Mutational analysis of a nanobody directed at a DUF503 protein

Target, a DUF503 domain-containing protein from a Clostridiales bacterium: MMHLLVVTASLRAPWCTSLKDKRSVVKPLVQKIRQQFNVSANESGHQDSHTMMEITIAGLSFDTASGDSLNEALYGFIQRNTQAEIIAWDAEYR

Starting nanobody: QVQLVESGGGLVQVGGSLRLSCVVSGSIFRLSSMGWYRQAPGKRREMVADIGFLGTTKYAGSVKGRFTISRDNAKKTSYLQMNNVKPEDTGVYYCRLLRRGEYWGQGTQVTVSS

The predicted pose of the binder on its target:
């Protein structure tokens, strides 16, 4: 049975002082996620905030073991590929 | 109901070691990252270390190489091993579940003395 992993990640970039600054953080990160993983990924919240961003990621997995591995890989990848701090990470299977 | 309880804080001499523990009670634990933060008097709470569900770690630069975060998922516990402590490590240490909402412990004091 296929499993759908859904991750909602909230990040904060306190150095950003404009929406333009934030977009320069969030847009490249979303593109890197799409390039590295076979997942759907979009900014999904905090669009009006200068410093906060929310990214929702969805990916299919063959089983929960591979889904857990995908979750951990996403977490580590985001940590390494942005200066923004992850402030919330909500993962579930749907 | 989720509770986080820190323990292991106290007085430690410069260059010494201390081990902090954080036990999570309640049902919200699956796929959660755990973290340790600290707050010195007059300063903002800052991230010290973080560990993902399967063990991916991250450290603040000021503690890298001196502190080690680990977790025991069966016991729902995170550990922070503090080695070679410095005066700037003094502060209240909080554990956290990295989930939407405010999932913090009440904190444990660490005081580094010369």
């Amino acid at each position: 049975m296929m499993h759908l992993l859904v991750v909602t990640a909230s990040l904060r970039a306190p150095w950003c002082t404009s929406l333009k600054d934030k977009r320069s953080v969030v847009k490249p990160l979303v593109q890197k996620i799409r390039q590295q993983f076979n997942v759907s990924a979009n900014e999904s919240g905090h669009q009006d905030s200068h410093t906060m961003m929310e990214i929702t990621i969805a990916g299919l997995s063959f089983d929960t073991a591979s889904g857990d591995s995908l979750n951990e890989a996403l977490y580590g990848f985001i940590q390494r590929n942005t200066q923004a701090e992850i402030i919330a990470w909500d993962a579930e299977y749907r | 109901q989720v509770q986080l309880v820190e323990s292991g804080g106290g007085l430690v001499q410069v260059g010494g070691s201390l081990r902090l523990s954080c036990v999570v009670s309640g049902s919200i634990f699956r796929l959660s990252s755990m973290g340790w933060y600290r707050q010195a008097p007059g300063k903002r709470r800052e991230m010290v270390a973080d560990i993902g569900f399967l063990g991916t770690t991250k450290y603040a630069g000021s503690v890298k190489g001196r502190f080690t975060i680990s977790r025991d998922n069966a016991k729902k516990t995170s550990y922070l091993q503090m080695n070679n402590v410095k005066p700037e490590d003094t502060g209240v240490y909080y554990c956290r579940l990295l989930r939407r909402g405010e999932y913090w412990g009440q904190g444990t004091q660490v005081t580094v003395s010369s």

The site joined a helical surface of the target (Asp68, Glu72, Tyr75, Gln79) to the strand running from Glu85 to Asp90. The nanobody's CDR1 and CDR2 loops mainly faced the helix, and CDR3 faced the strand. Residues are numbered sequentially along each chain, not by an antibody scheme.

All structures and effects on binding were computed predictions, not measurements. Each mutant was made from, and compared with, the best design so far.

1. The first mutant combined F53Y, L98W and R100S. Phe53 had made a backbone hydrogen bond to target Glu72, Leu98 had covered target Tyr75 and Ile86 to Trp89, and Arg100 had formed salt bridges with target Glu54 and Asp90. The mutant underperformed in silico and was dropped. It could not be placed reliably on the target, so the cause remained open.

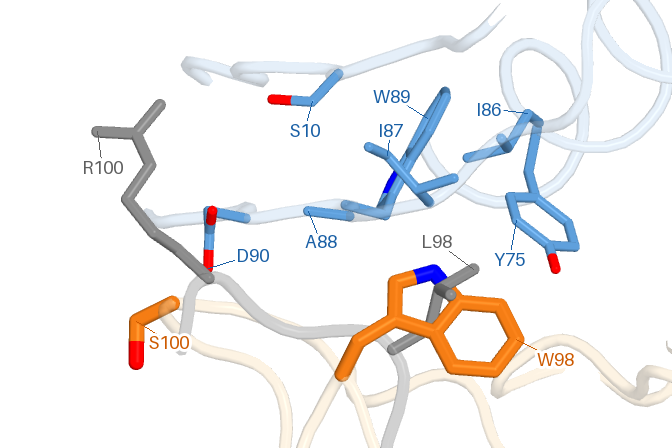
L98W and R100S laid onto the earlier pose, with old side chains gray, new ones orange and target residues, including Tyr75, Trp89 and Asp90, blue. Throughout, dashed lines are the polar contacts of just the one model drawn; the discussion ignores those that don't recur across predictions.

2. S33M lengthened a CDR1 serine that lay against target Tyr75. The modelled interaction became much stronger, and the mutation was kept. Met33 reached target Trp89 as well as Tyr75, although nanobody Asp50 and Leu98 lost contact with that tyrosine. A flexible, nonpolar thioether probably suited these aromatic rings better than a short hydroxyl side chain.

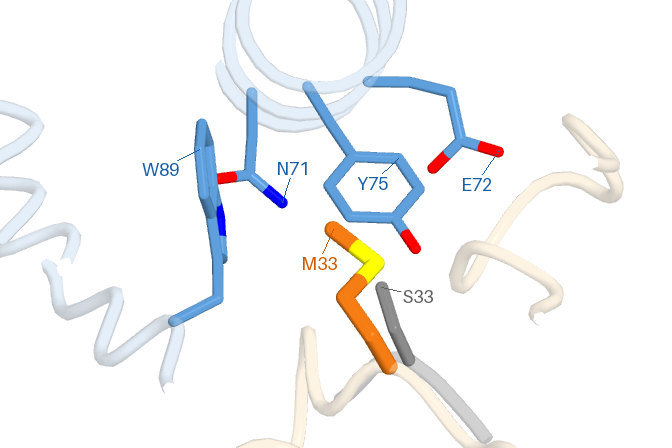
S33M with target Asn71, Glu72, Tyr75 and Trp89.

3. L31E, M34V, K58L and E102Q were made together. Leu31 had touched target Ala91 and Tyr93, and Lys58 target Gln79; Met34 and Glu102 had no regular partner. This mutant outperformed its parent in silico and was carried forward. In a shifted pose, Glu31 left the interface, Leu58 met target Gln79 and Arg80, and Gln102 met target Ile87. Nanobody Asp50 gained hydrogen bonds to target Tyr75 and Gln79, while Arg30 lost its salt bridge to target Asp68. Removing a positive charge near target Arg80 may have helped, but no mutation was isolated.

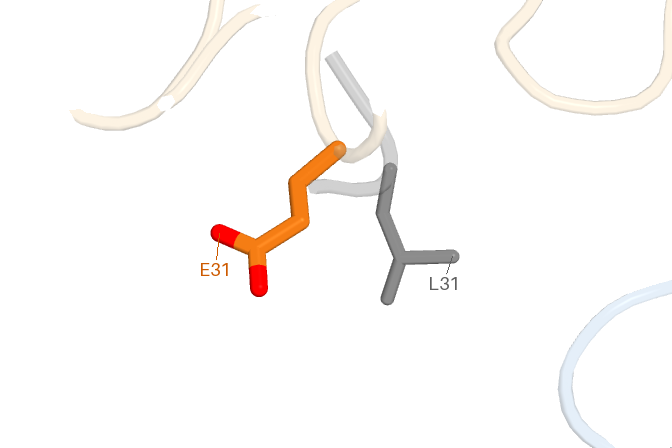
L31E, with the old binder laid onto the new pose and no target residue near enough to draw.

4. Next came I28N, G52A and T56A. Ile28 had no lasting target contact; in CDR2, Gly52 had grazed target Glu72 and Thr56 had hydrogen-bonded to it. The modelled interaction strengthened, and all three were retained. Ala52 rested against target Glu72 and Tyr75, while Ala56 kept the backbone bond without the hydroxyl's. The added methyl at position 52 plausibly filled a small gap, though the other mutations may have contributed.

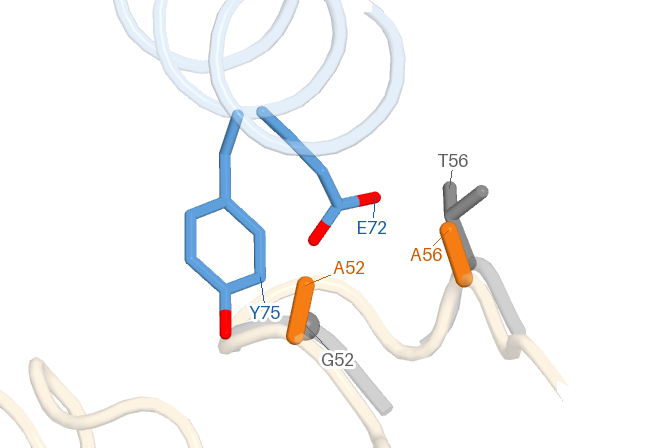
T56A and G52A beside target Glu72 and Tyr75.

5. D50T, F53Y, A56P and T57P all fell in CDR2. Asp50 had hydrogen-bonded to target Tyr75 and Gln79, and Phe53 had lain across target Asp68, Asn71 and Glu72. Ala56 had bonded to target Glu72, and Thr57 had brushed target Arg80. The mutant underperformed badly in silico and was discarded. No dependable pose emerged. Proline lacks an amide hydrogen and restricts the backbone, so it may have disrupted the loop's hydrogen bonding.

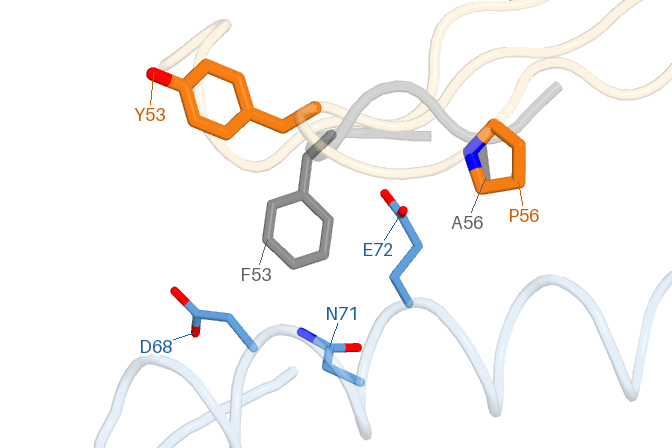
F53Y and A56P laid onto the earlier pose, near target Asp68, Asn71 and Glu72.

6. L54R replaced a CDR2 leucine that leaned on target Asp68 and Glu72. The modelled interaction grew much weaker, so leucine stayed. Arg54 added hydrogen bonds to target Ser69 and the Ala65 backbone, but nanobody Phe53 lost its backbone bond to target Glu72. Loop geometry seemed to matter more than a positive charge near this acidic surface.

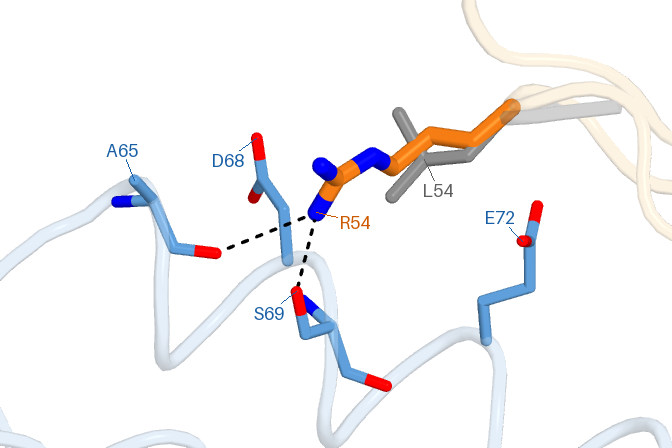
L54R among target Ala65, Asp68, Ser69 and Glu72.

7. F53L exchanged the CDR2 ring spanning target Asp68, Asn71 and Glu72 for a branched aliphatic group. In silico it underperformed by a wide margin and was rejected. Leu53 kept the backbone bond to target Glu72 but lost the packing, which suggested that the ring's broad face was needed against the helix.

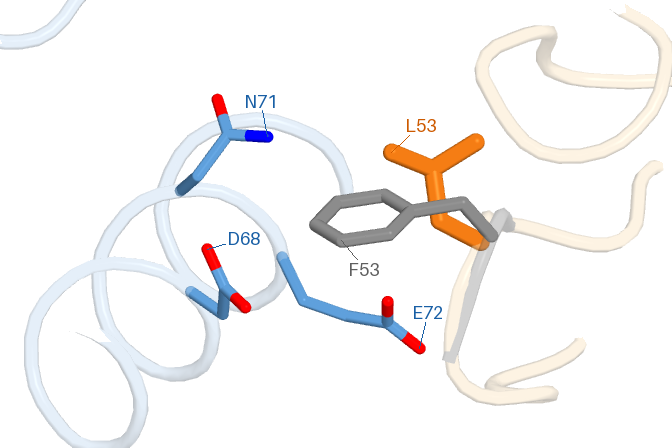
F53L with target Asp68, Asn71 and Glu72.

8. F53W put a larger ring on the same helical patch. The modelled interaction weakened sharply, and phenylalanine remained. Trp53 touched target Asn71 and Glu72 but not Asp68; nanobody Ala52 lost target Tyr75, and Leu98 lost target Trp89. The indole was probably too bulky to fit without unsettling its neighbours.

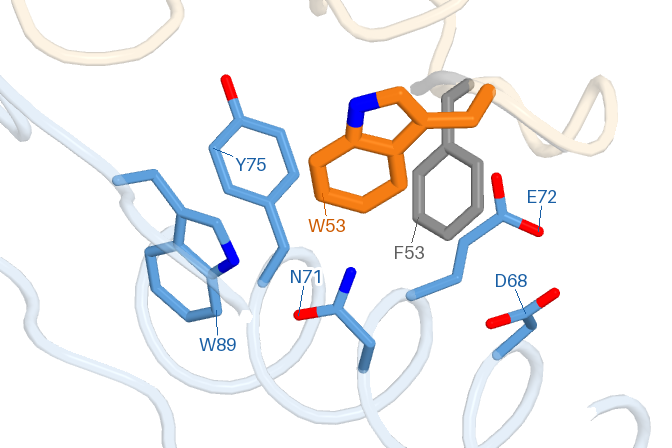
F53W with target Asp68, Asn71, Glu72, Tyr75 and Trp89.

9. F53H, G55Y and R99V altered residues whose backbones had hydrogen-bonded to the target, Phe53 and Gly55 to its Glu72 and Arg99 to its Trp89. The combination greatly underperformed in silico and was set aside. Its placement was uncertain, although a polar ring at position 53 or crowding at 55 could have disturbed CDR2.

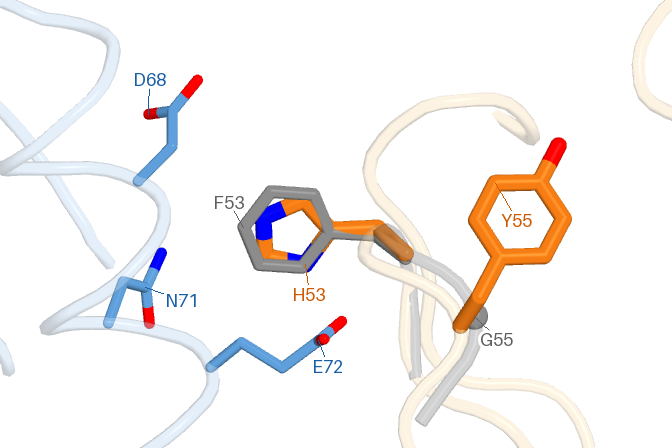
F53H and G55Y laid onto the earlier pose, beside target Asp68, Asn71 and Glu72.

10. E31A was paired with R99Y. Glu31 had no consistent partner, while Arg99 had bonded backbone to backbone with target Trp89. A stronger modelled interaction made this the best design so far. Ala31 stayed clear and Tyr99 only skimmed target Trp89, whose backbone bond passed to nanobody Arg100. Met33 lost target Trp89, and Leu98 lost target Ile86. These contacts did not readily explain the gain.

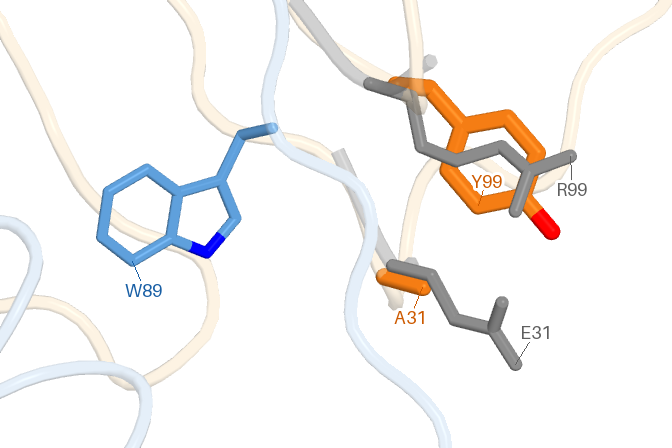
R99Y and E31A, shown with target Trp89.

11. A52I, L54F and G101R each added bulk. Ala52 had touched target Glu72 and Tyr75, Leu54 target Asp68 and Glu72, and Gly101, faintly, target Ile87 and Ala88. The modelled interaction became far weaker, and none was kept. Ile52 retained its partners and some contacts appeared elsewhere, but nanobody positions 53 and 54 lost their backbone bonds to target Glu72. The larger side chains may have levered CDR2 outward.

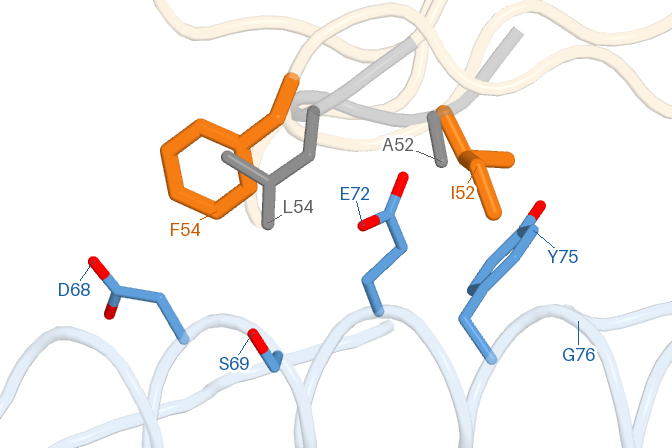
L54F and A52I near target Asp68, Glu72 and Tyr75.

12. L58R and L98E put charges in place of Leu58, beside target Gln79, and Leu98, which covered target Tyr75 and Ile87 to Trp89. This mutant underperformed heavily in silico and was dropped. It adopted a different pose, with Arg58 near target Arg12 and Glu98 hydrogen-bonded to target Ser10 and His46 but close to target Glu54. A carboxylate was probably ill suited to the original nonpolar patch, and the alternative pose brought like charges together.

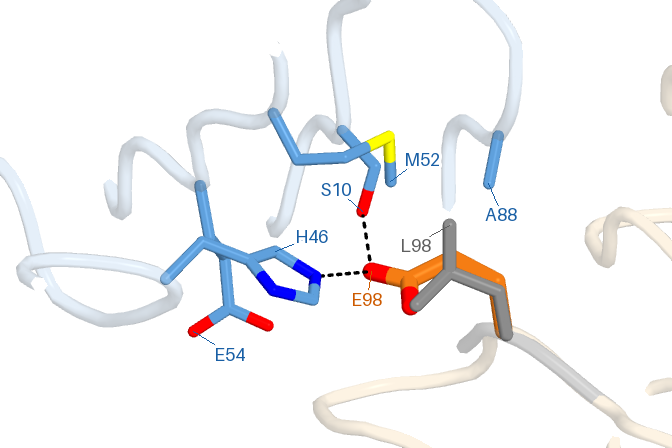
L98E near target Ser10, His46, Met52 and Glu54, with the old binder laid onto the new pose.

13. A52K, F53H, R96N and R100H spanned CDR2 and CDR3. Ala52 and Phe53 had sat against the target helix, while Arg96 and Arg100 had bonded to the backbones of target Ile86 and Trp89, respectively. The modelled interaction was much weaker, and the parent stood. No credible pose was found; lysine may have been too long for position 52, among other possible causes.

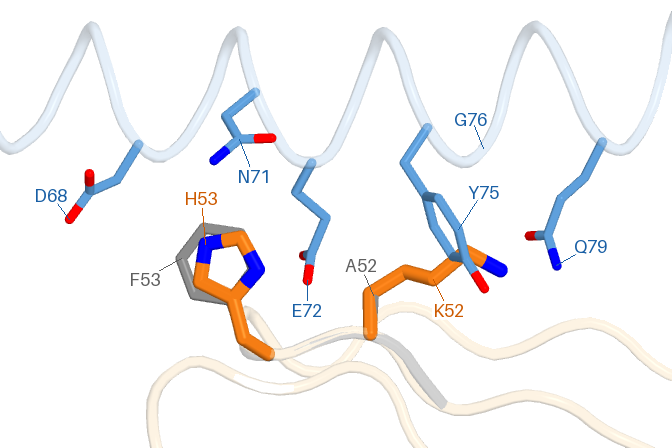
F53H and A52K laid onto the earlier pose, near target Asp68, Asn71, Glu72 and Tyr75.

14. The next mutant carried D50E, L54T and Y99F. Asp50 had bonded to target Tyr75 and Gln79, Leu54 had contacted target Asp68 and Glu72, and Tyr99 had scarcely reached target Trp89. It underperformed severely in silico and was not retained. Its orientation was unresolved, but a carboxylate extended too far or the loss of leucine's packing could have contributed.

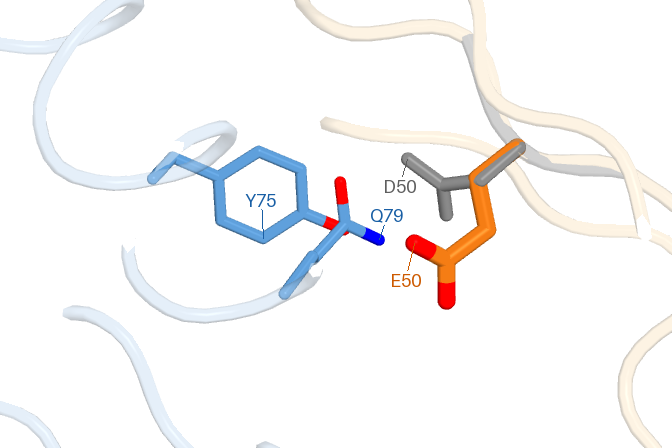
D50E laid onto the earlier pose, with target Tyr75 and Gln79.

15. F53N, G55R, R96M and R100F replaced CDR2 residues bonded to target Glu72 and the CDR3 arginines lying along the target strand. The modelled interaction weakened greatly, and the set was discarded. Without a trustworthy pose the blame could not be divided, though loss of the Phe53 ring had already been costly alone.

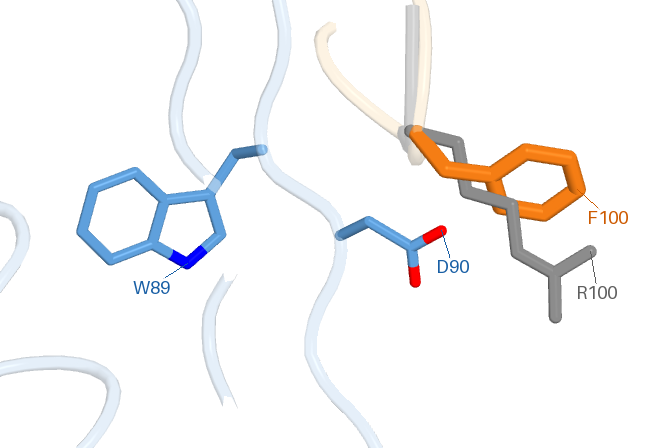
R100F laid onto the earlier pose, beside target Trp89 and Asp90.

16. L58Y and L98F substituted aromatic rings for the leucine at target Gln79 and the one between target Tyr75 and the strand. In silico the pair far underperformed the best design so far, and both leucines stayed. The complex had no well-defined arrangement. Rigid rings perhaps fitted poorly where branched chains had sat.

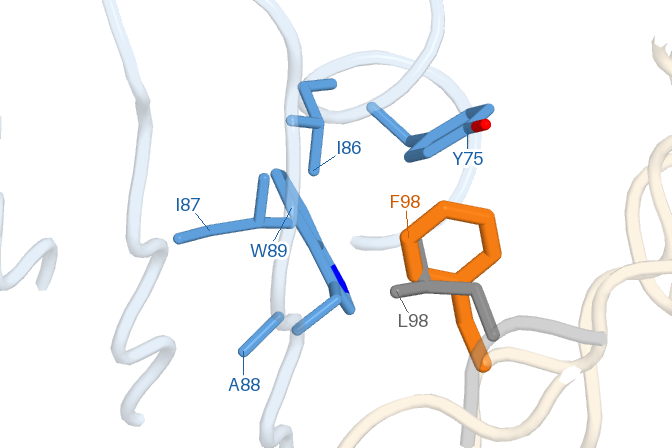
L98F with target Tyr75 and Ile86 to Trp89.

17. S32A removed the hydroxyl from a CDR1 serine with no persistent target contact. The modelled interaction was essentially unchanged, and serine was left in place. Ala32 also found no partner, consistent with a position outside the interface.

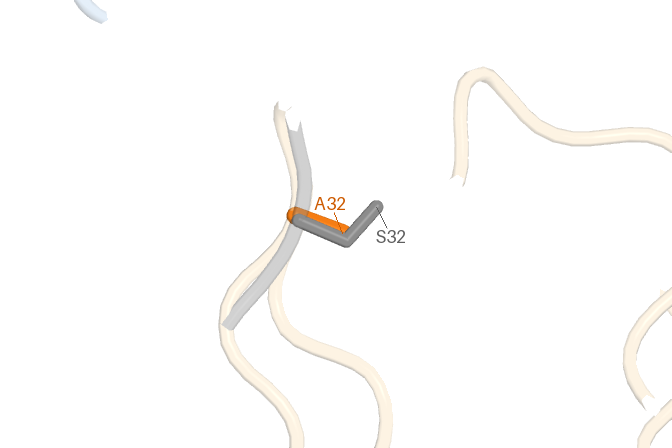
S32A, with no target residue close enough to draw.

18. A52H and Q102I changed the alanine against target Glu72 and Tyr75 and the glutamine against target Ile87. The mutant underperformed greatly in silico and was rejected. His52 gained a hydrogen bond to target Asn71 and Ile102 reached target Glu85, but nanobody Phe53 lost its packing against target Asp68 and Asn71 and its backbone bond to Glu72. Histidine had probably displaced its neighbour.

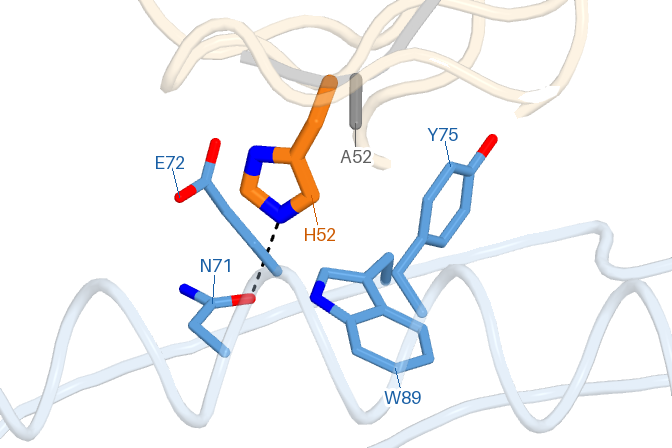
A52H among target Asn71, Glu72, Tyr75 and Trp89.

19. N28K, A52G and G101S were combined. Asn28 had no regular partner, Ala52 had touched target Glu72 and Tyr75, and Gly101 had grazed target Ile87 and Ala88. The modelled interaction got weaker, and the mutations were dropped. Gly52 lost target Tyr75 and hardly reached Glu72, while contacts at Lys28 and Ser101 were unchanged. As in mutant 4, this suggested a role for the methyl group without isolating it.

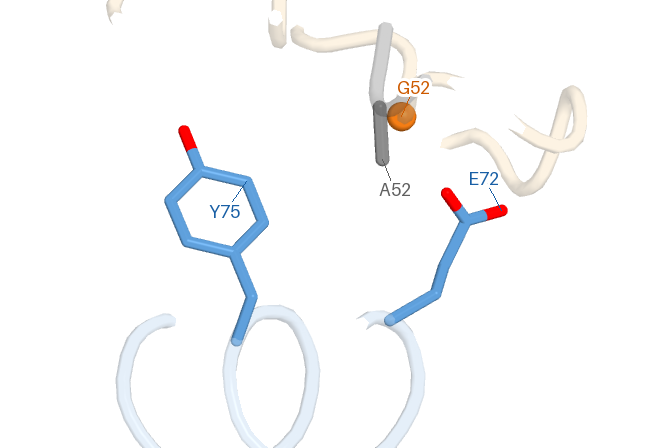
A52G beside target Glu72 and Tyr75.

The best design overall was mutant 10, which far outperformed the starting nanobody in silico and had a confidently predicted interface. Relative to the start it carried I28N, L31A, S33M, M34V, G52A, T56A, K58L, R99Y and E102Q.

Final sequence: QVQLVESGGGLVQVGGSLRLSCVVSGSNFRASMVGWYRQAPGKRREMVADIAFLGATLYAGSVKGRFTISRDNAKKTSYLQMNNVKPEDTGVYYCRLLYRGQYWGQGTQVTVSS

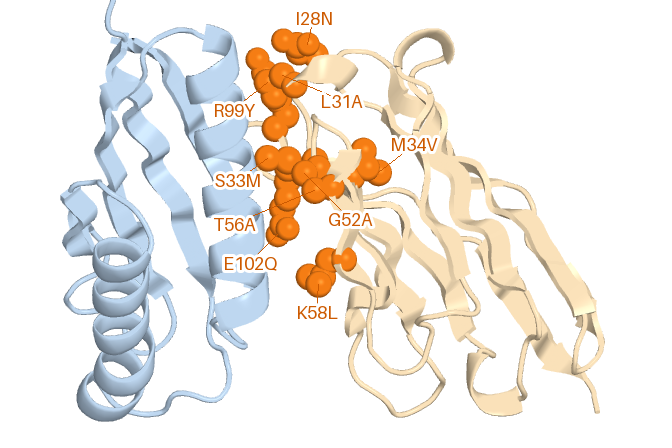
The final complex, with the target pale blue, the binder pale orange and side chains that differ from the start as orange spheres.

On the target helix, the predictions favored a CDR2 backbone that hydrogen-bonded to target Glu72 through positions 53 to 55, with a small alanine at 52, phenylalanine at 53, leucine at 54 and glycine at 55. Target Tyr75 was best served by nonpolar contact from Met33, the only gain traced to a single mutation, and by a hydrogen bond from Asp50, which joined Leu58 in engaging target Gln79. Along the target strand, the favored design placed aliphatic Leu98 on the nonpolar patch, bonded to the target backbone through Arg96 and the main chain of Arg100, and set Gln102 against target Ile87.

The predictions disfavored a smaller or larger side chain at nanobody position 53 and arginine at 54. Less certainly, since they came in combinations, they also disfavored bulk at 52 or 55, prolines in CDR2, and charged or aromatic replacements at 58 and 98. New hydrogen bonds did not compensate when Phe53 lost its modelled hold on the helix.